A binder at this site on the plasmid stabilization protein from Methanosphaera faced a mixed chemical problem: the strands and loops place nonpolar side chains beside polar and charged ones. Covering such a surface means displacing water without leaving buried polar groups unpaired.

Target sequence: MNYILQYTKHALKDLKKTKKKNLHDYNKLKEDLEKLRQNPYTSANINIKSSKCPRCKRMKSGTHRIIYYIHTTKPIIEIVMIIERKKNYRDF

Starting antibody Fv: VH: EVQLVQSGAEVKKPGSSVKVSCKASGGSLSNFVISWVRQAPGQGLEWMGVIIPAYDYINYAQKFQGRVTITADESTSTAYMELSSLRSEDTAVYYCAREDLSGNYVSYWGQGTLVTVSS VL: NFMLTQPHSVSESPGKTVTISCTRSSGSISKGSVQWYQQRPGSAPTTVIYEDSKRPSGVPDRFSGSIDSSSNSASLTISGLKTEDEADYYCQSFDPKLLEEVFGGGTKLTVL

Backbone model:
Amino acid sequence: MNYILQYTKHALKDLKKTKKKNLHDYNKLKEDLEKLRQNPYTSANINIKSSKCPRCKRMKSGTHRIIYYIHTTKPIIEIVMIIERKKNYRDF
Amino acid sequence: EVQLVQSGAEVKKPGSSVKVSCKASGGSLSNFVISWVRQAPGQGLEWMGVIIPAYDYINYAQKFQGRVTITADESTSTAYMELSSLRSEDTAVYYCAREDLSGNYVSYWGQGTLVTVSS
Amino acid sequence: NFMLTQPHSVSESPGKTVTISCTRSSGSISKGSVQWYQQRPGSAPTTVIYEDSKRPSGVPDRFSGSIDSSSNSASLTISGLKTEDEADYYCQSFDPKLLEEVFGGGTKLTVL
Repeated sequence: MNYILQYTKHALKDLKKTKKKNLHDYNKLKEDLEKLRQNPYTSANINIKSSKCPRCKRMKSGTHRIIYYIHTTKPIIEIVMIIERKKNYRDF
Repeated sequence: EVQLVQSGAEVKKPGSSVKVSCKASGGSLSNFVISWVRQAPGQGLEWMGVIIPAYDYINYAQKFQGRVTITADESTSTAYMELSSLRSEDTAVYYCAREDLSGNYVSYWGQGTLVTVSS
Repeated sequence: NFMLTQPHSVSESPGKTVTISCTRSSGSISKGSVQWYQQRPGSAPTTVIYEDSKRPSGVPDRFSGSIDSSSNSASLTISGLKTEDEADYYCQSFDPKLLEEVFGGGTKLTVL
């Protein structure tokens, strides 16, 4: 309940594209983002080693993955990008 | 360059209140996370609370809940911490500390404000 | 909810290496990144380590930080000790349940 979700410009575009393509997936993402905000340190989190985001984590949301970073000195979760499960992204 | 300037030392009686100011330079307060930390004489650092003006977010340490009020005034780039119902154990140096909202660590501290509570 | 425990004092000679420990009482120290602050007498603190082991610009590489999950502790290591390193050192971590910052009790480093 207490963390702040902060979205990158990239993540906002990803959400907009998902909403246009599939409202069901969009609603699932919004539900899972709210769950993440309420409990950011769940066992569903997967640490990712990435040169672009060394401390990024990943969680599944239906056919999508949410890439995020939990700040260590403030109650902010940065949503970095949202990718489709079957697409390949370098460094993620 | 001076990044955080705090108000001057104060002497207070038990039961009164104190309001310490912290003027930030080098950017808008909405770019900053402002924390308040105190240090009693010869003692360690104690976190009091935080304000994140960009999100209208304020949080207080449970120890100070009900006695501390943290505010910010964007037009003057100044954060404030008010502590009420003062006791002798509230005698301390009060610091503000700044992290950039986009950053990952506390980059600047104010010079500190000595508040003395004497009966 | 949790405490960070540091030794009250440590001392070592110039040119030597010192390690200051920071032990978390409950929950994993890996759940919140550890910061280290240096406070010279009469001065405000400054950050010397953040995110367990990273140094702000301008902090010499003789300052290093580490995590030991088995002992649930963080360490600040200062090699090549100089007299200007004489200061108090505080570890700090974040409590994700209370959304509060937690400081260790502080360690006075004396360089003899």

The structures were computed, and every outcome below is a prediction from a modeled interface rather than a measurement. HC and LC mark the binder's heavy and light chains, each numbered sequentially, and residues without a chain label belong to the target. Each variant was built on and compared with the reference, meaning the best design up to that point.

## Trial 1: HC Y55D/L101Y

HC Y55 lay against I4 and Q6 and hydrogen-bonded to Q6, while the HC L101 backbone bonded to K74. With both replaced, computed binding went down, and the start remained the reference. The variant had no reliable pose. Losing aromatic cover over the strand may have hurt, but the two effects could not be separated.

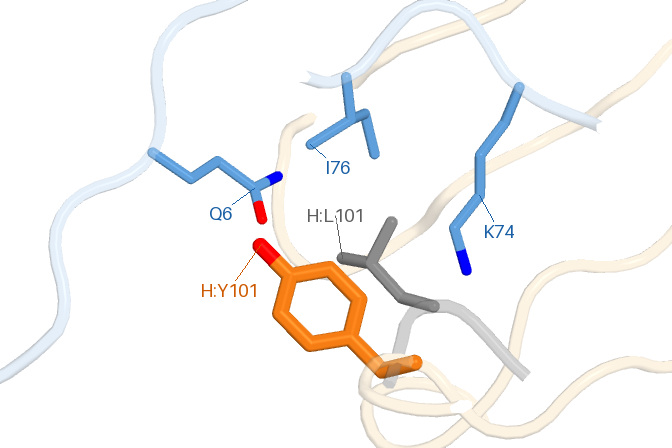
HC L101Y beside Q6, K74 and I76, with the old side chain gray, the new one orange and target residues blue. These views use one predicted model apiece and draw its polar contacts as dashes; only those that persist from model to model count as bonds in the text.

## Trial 2: HC E99Q/LC P96V

HC E99 made a hydrogen bond to T73 and a salt bridge to K74, and LC P96 rested on Y41. The variant was predicted to bind more tightly and became the reference.

HC Q99 hydrogen-bonded to both T73 and K74 and packed against the lysine. LC V96 still met Y41 and added a backbone bond to Y3. Nearby, the HC D100 backbone replaced that of HC G103 as a partner for K74, the HC L101 backbone bonded to Q6, and HC Y105 reached H71. The gain may have reflected this wider rearrangement, and neither edit could be credited alone.

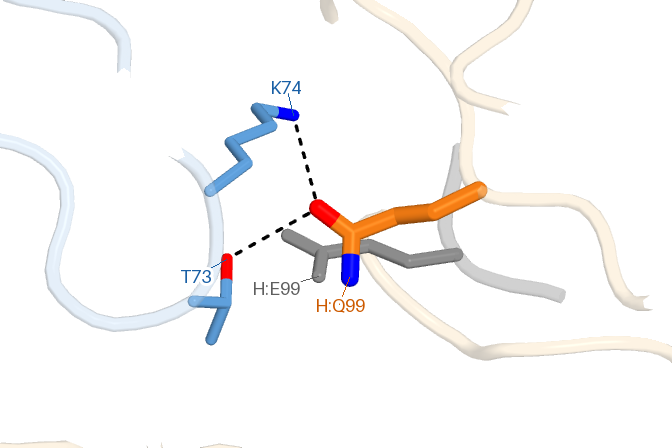
HC E99Q with target residues T73 and K74.

## Trial 3: LC K31R/G32M

Both original CDR-L1 residues only grazed T72. Computed binding dropped sharply, and the pair was discarded. No dependable pose emerged, so crowding from the replacement of glycine with methionine was only one possible cause.

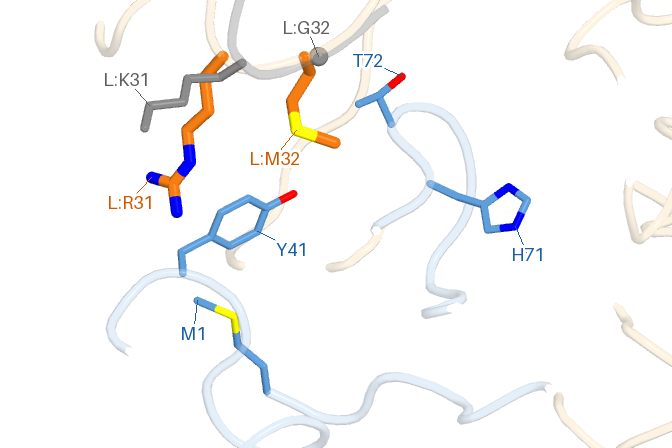
LC K31R/G32M with M1, Y41, H71 and T72.

## Trial 4: HC V33E/LC F94D

HC V33 leaned on K74, and LC F94 covered the loop from T72 through P75. This was a far poorer predicted binder and was not kept. Its placement was uncertain. Acids near a lysine can look attractive, but these probably gave up nonpolar packing and were costly to strip of water.

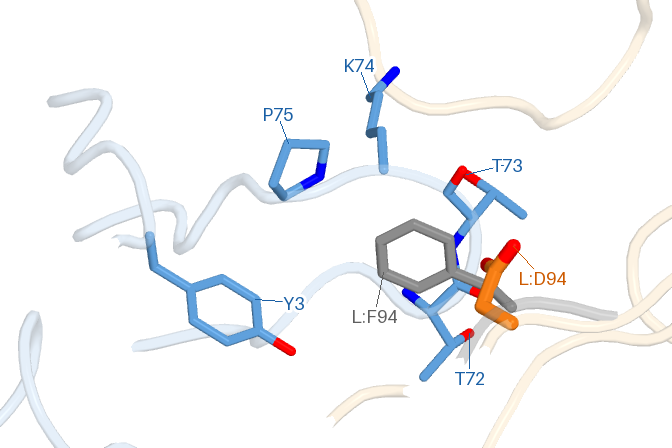
LC F94D, laid onto the earlier design's pose, with Y3 and T72 through P75.

## Trial 5: HC S102D/LC F94V

HC S102 brushed K74, while LC F94 spanned T72 through P75. The variant was predicted to bind far more weakly, leaving the reference unchanged. It yielded no trustworthy pose. Valine is nonpolar but may have been too small to replace the ring, although the added acid could also have been responsible.

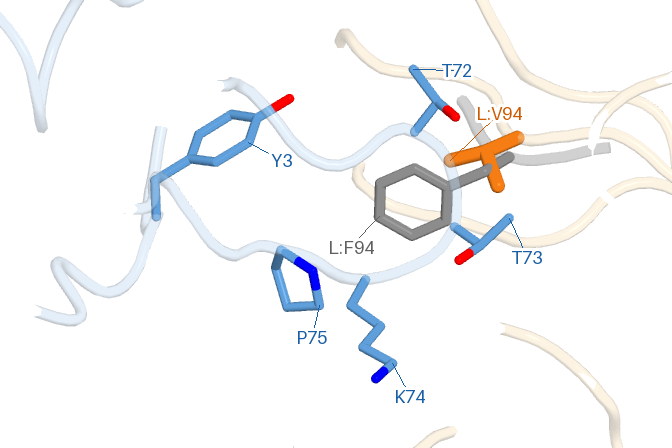
LC F94V with Y3, T72, T73, K74 and P75.

## Trial 6: LC E100H

LC E100, in CDR-L3, had no consistent contact with the target. Computed binding went up, and the histidine was carried forward. It made no lasting contact either, so the contacts did not explain the gain. An indirect effect on local charge or loop shape was possible.

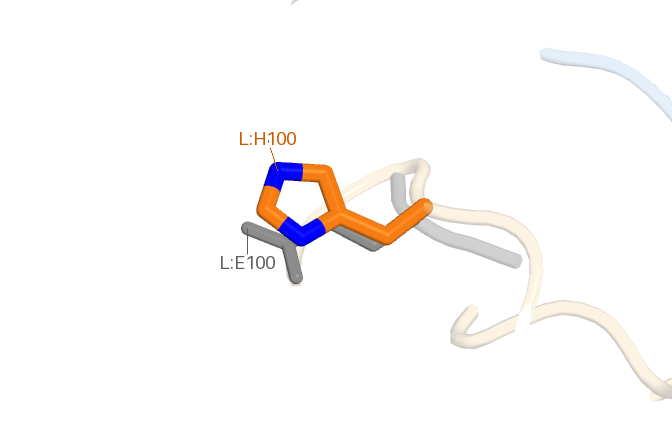
LC E100H, with no target residue close enough to be drawn.

## Trial 7: HC Y55F

This edit removed the hydroxyl from HC Y55, which covered I4 and Q6 and hydrogen-bonded to Q6. The result was a much poorer predicted binder, and tyrosine stayed. Phenylalanine preserved the packing, but Q6 lost its bonds to both this side chain and the HC L101 backbone. That suggested Q6 needed polar partners as well as cover.

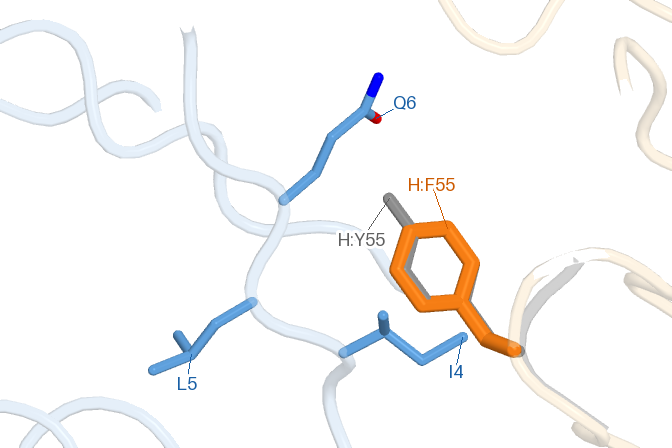
HC Y55F with I4, L5 and Q6.

## Trial 8: LC S33H

LC S33 sat against T72, holding it through side-chain and backbone-to-backbone hydrogen bonds. Computed binding fell steeply, so serine was retained.

Histidine still bonded to T72, added a bond to R55 and touched T73. However, the salt bridge from LC E51 to R55 disappeared, along with HC Q99 packing against K74 and the HC L101 bond to Q6. The larger side chain apparently disturbed more than its new contacts repaid.

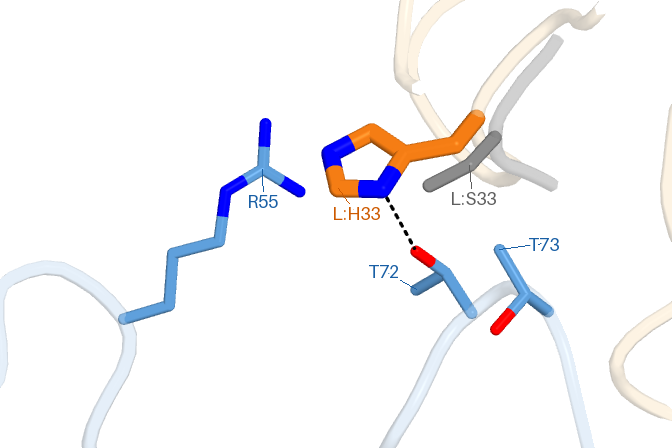
LC S33H with R55, T72 and T73.

## Trial 9: HC L101Y

In this reference, HC L101 bonded to Q6 through its backbone. With tyrosine there as the sole edit, the design was predicted to bind much more weakly and was set aside. The ring packed against Q6 and I76, and HC I52 also reached I76, but Q6 lost its bonds to the backbone here and to HC Y55. As in trial 7, packing seemed a poor substitute for those bonds.

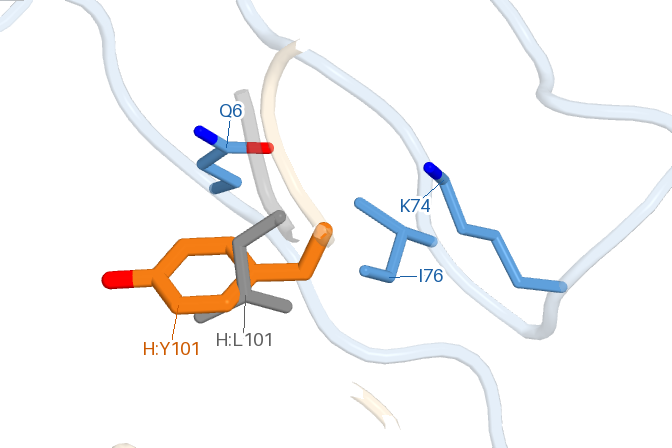
HC L101Y with Q6, K74 and I76.

## Trial 10: LC G32D

LC G32 made only glancing contact with T72. Computed binding declined, and glycine stayed. Aspartate found no stable target partner, while neighboring LC S33 lost its packing and backbone bond with T72. Glycine may have allowed a loop shape that larger residues disfavored, which would also fit trial 3.

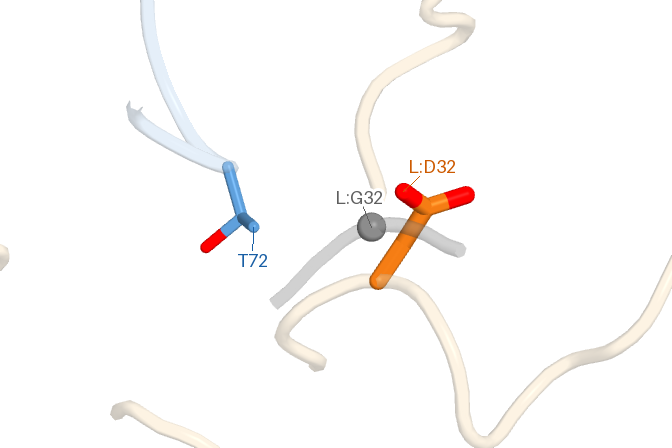
LC G32D with target residue T72.

## Trial 11: HC I52T

HC I52, in CDR-H2, rested against P75. The threonine variant was a far poorer predicted binder and was dropped. No convincing pose was found, but a smaller, more polar side chain plausibly made a worse match for the proline's nonpolar ring.

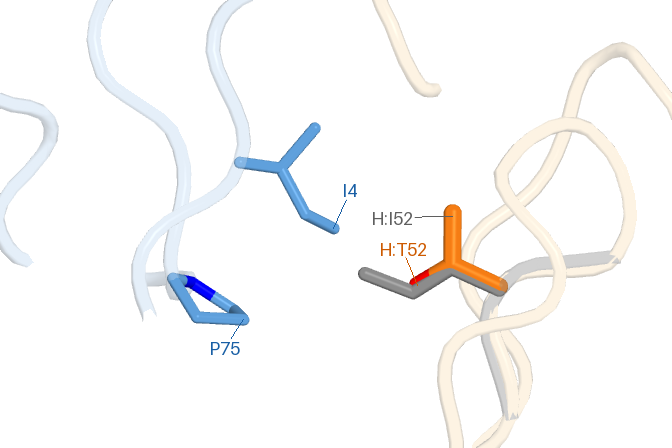
HC I52T, laid onto the earlier design's pose, with I4 and P75.

## Trial 12: HC Y57N/LC S33N

HC Y57 lay across N2, I4 and P75, while LC S33 touched and hydrogen-bonded to T72. The two asparagines brought a large fall in computed binding, and neither was kept. The binding geometry was unresolved. Lost aromatic surface, disruption beside T72, or both could have accounted for it.

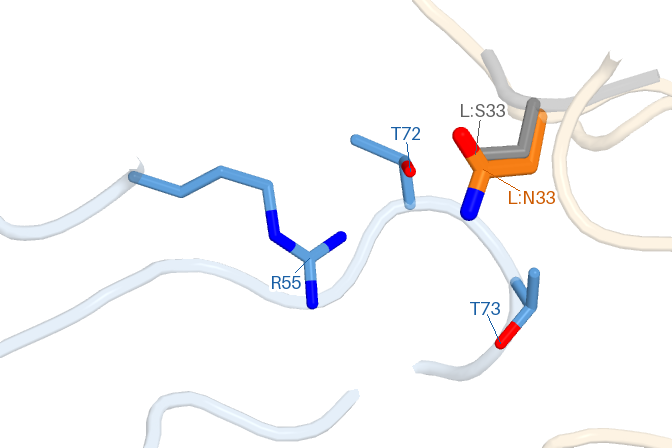
LC S33N, laid onto the earlier design's pose, with R55, T72 and T73.

## Trial 13: HC S102Y

HC S102 just skimmed Q6 in this reference. The variant was predicted to bind more weakly, so serine remained. Tyrosine packed against Q6, but HC Y55 stopped doing so, and K74 lost its HC V33 packing and HC Q99 hydrogen bond. The added bulk probably competed with existing contacts.

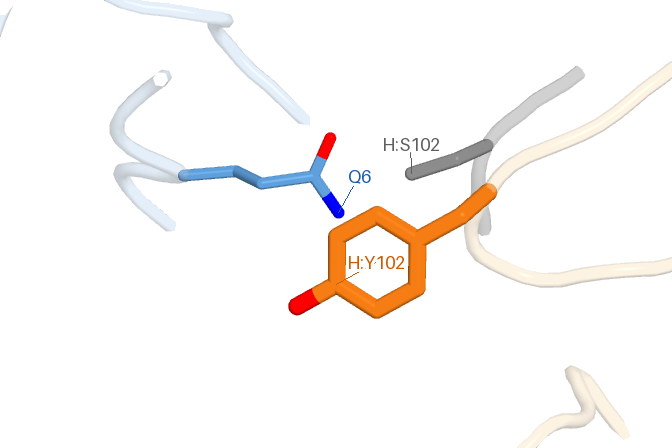
HC S102Y with target residue Q6.

## Trial 14: HC N31D/Q99E

HC N31 had no persistent target contact, whereas HC Q99 bonded to T73 and K74 and lay against the lysine. Computed binding was essentially unchanged, and the reference stood.

HC D31 also stayed clear of the target. HC E99 kept the T73 bond and formed a salt bridge with K74. Unless the two edits offset each other, amide and acid served about equally here, which cautioned against attributing the gain in trial 2 to glutamine alone.

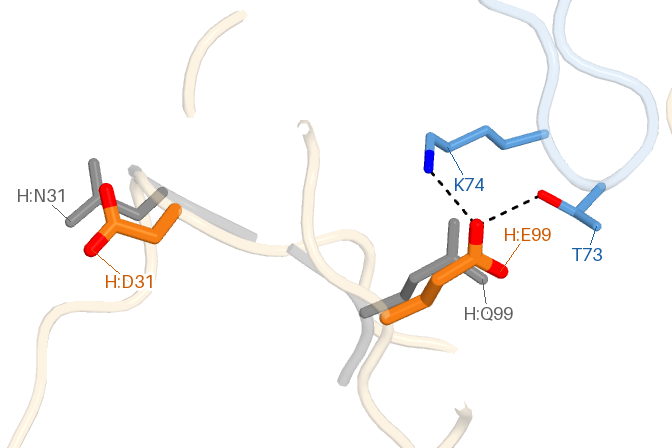
HC N31D/Q99E with T73 and K74.

## Trial 15: LC V96P

LC V96 touched Y41 and bonded to Y3 through its backbone. Restoring the starting proline gave a better predicted binder, which became the reference.

Proline kept both contacts. Elsewhere, HC I52 gained contact with I76, while HC Q99 packing against K74 and the LC S33 backbone bond to T72 were lost. These exchanges did not clearly explain the gain, although proline may have stiffened CDR-L3 in a suitable shape.

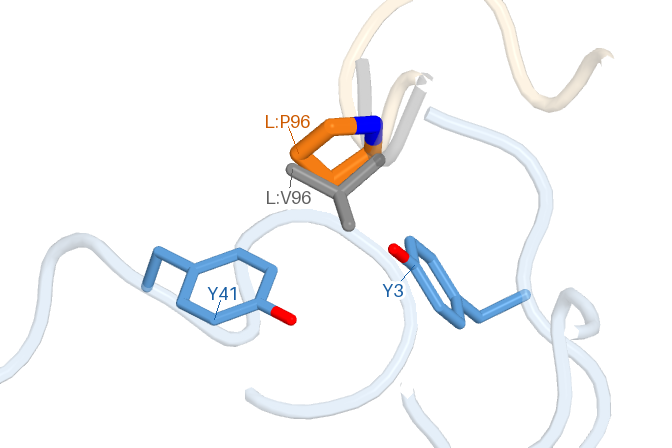
LC V96P with Y3 and Y41.

## The overall best design

The trial 15 variant ranked highest. It differed from the start only by HC E99Q/LC E100H, yet was predicted to bind far more tightly, with a confidently modeled interface.

Final sequence: VH: EVQLVQSGAEVKKPGSSVKVSCKASGGSLSNFVISWVRQAPGQGLEWMGVIIPAYDYINYAQKFQGRVTITADESTSTAYMELSSLRSEDTAVYYCARQDLSGNYVSYWGQGTLVTVSS VL: NFMLTQPHSVSESPGKTVTISCTRSSGSISKGSVQWYQQRPGSAPTTVIYEDSKRPSGVPDRFSGSIDSSSNSASLTISGLKTEDEADYYCQSFDPKLLHEVFGGGTKLTVL

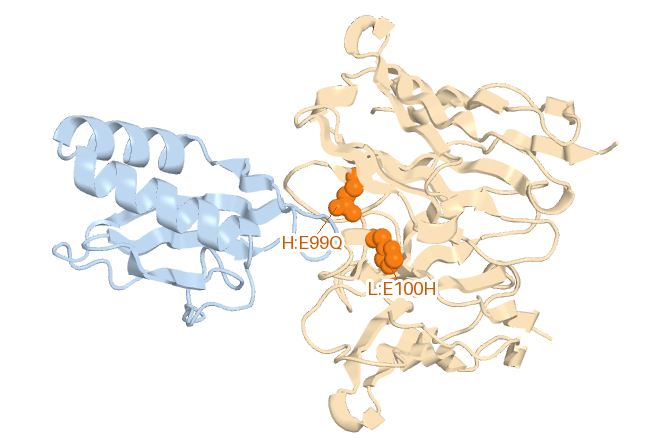
The whole final complex, with the target pale blue, the binder pale orange and side chains that differ from the start as orange spheres.

## What the predictions favored

The predictions favored substantial nonpolar side chains around P75: HC I52, HC Y57 and LC F94, joined in the model by LC L99. At I4 and Q6, they favored HC Y55 with both its ring and its hydroxyl. Q6 had further partners in HC S102 and the HC L101 backbone.

The loop from H71 to K74 suited hydrogen-bonding groups, supplied by HC Q99, HC Y105 and the HC D100 backbone, with HC V33 against the lysine. A salt bridge to K74 appeared optional. On the light chain, LC E51 paired with R55, LC P96 was preferred to valine beside Y3 and Y41, and LC H100 was preferred to glutamate for unclear reasons.

The changes to avoid were shrinking or adding polarity to the nonpolar contacts, and enlarging LC G32, LC S33, HC L101 or HC S102. Extra contact did not improve predicted binding when it came with the loss of hydrogen bonds to Q6 or K74 that were not replaced.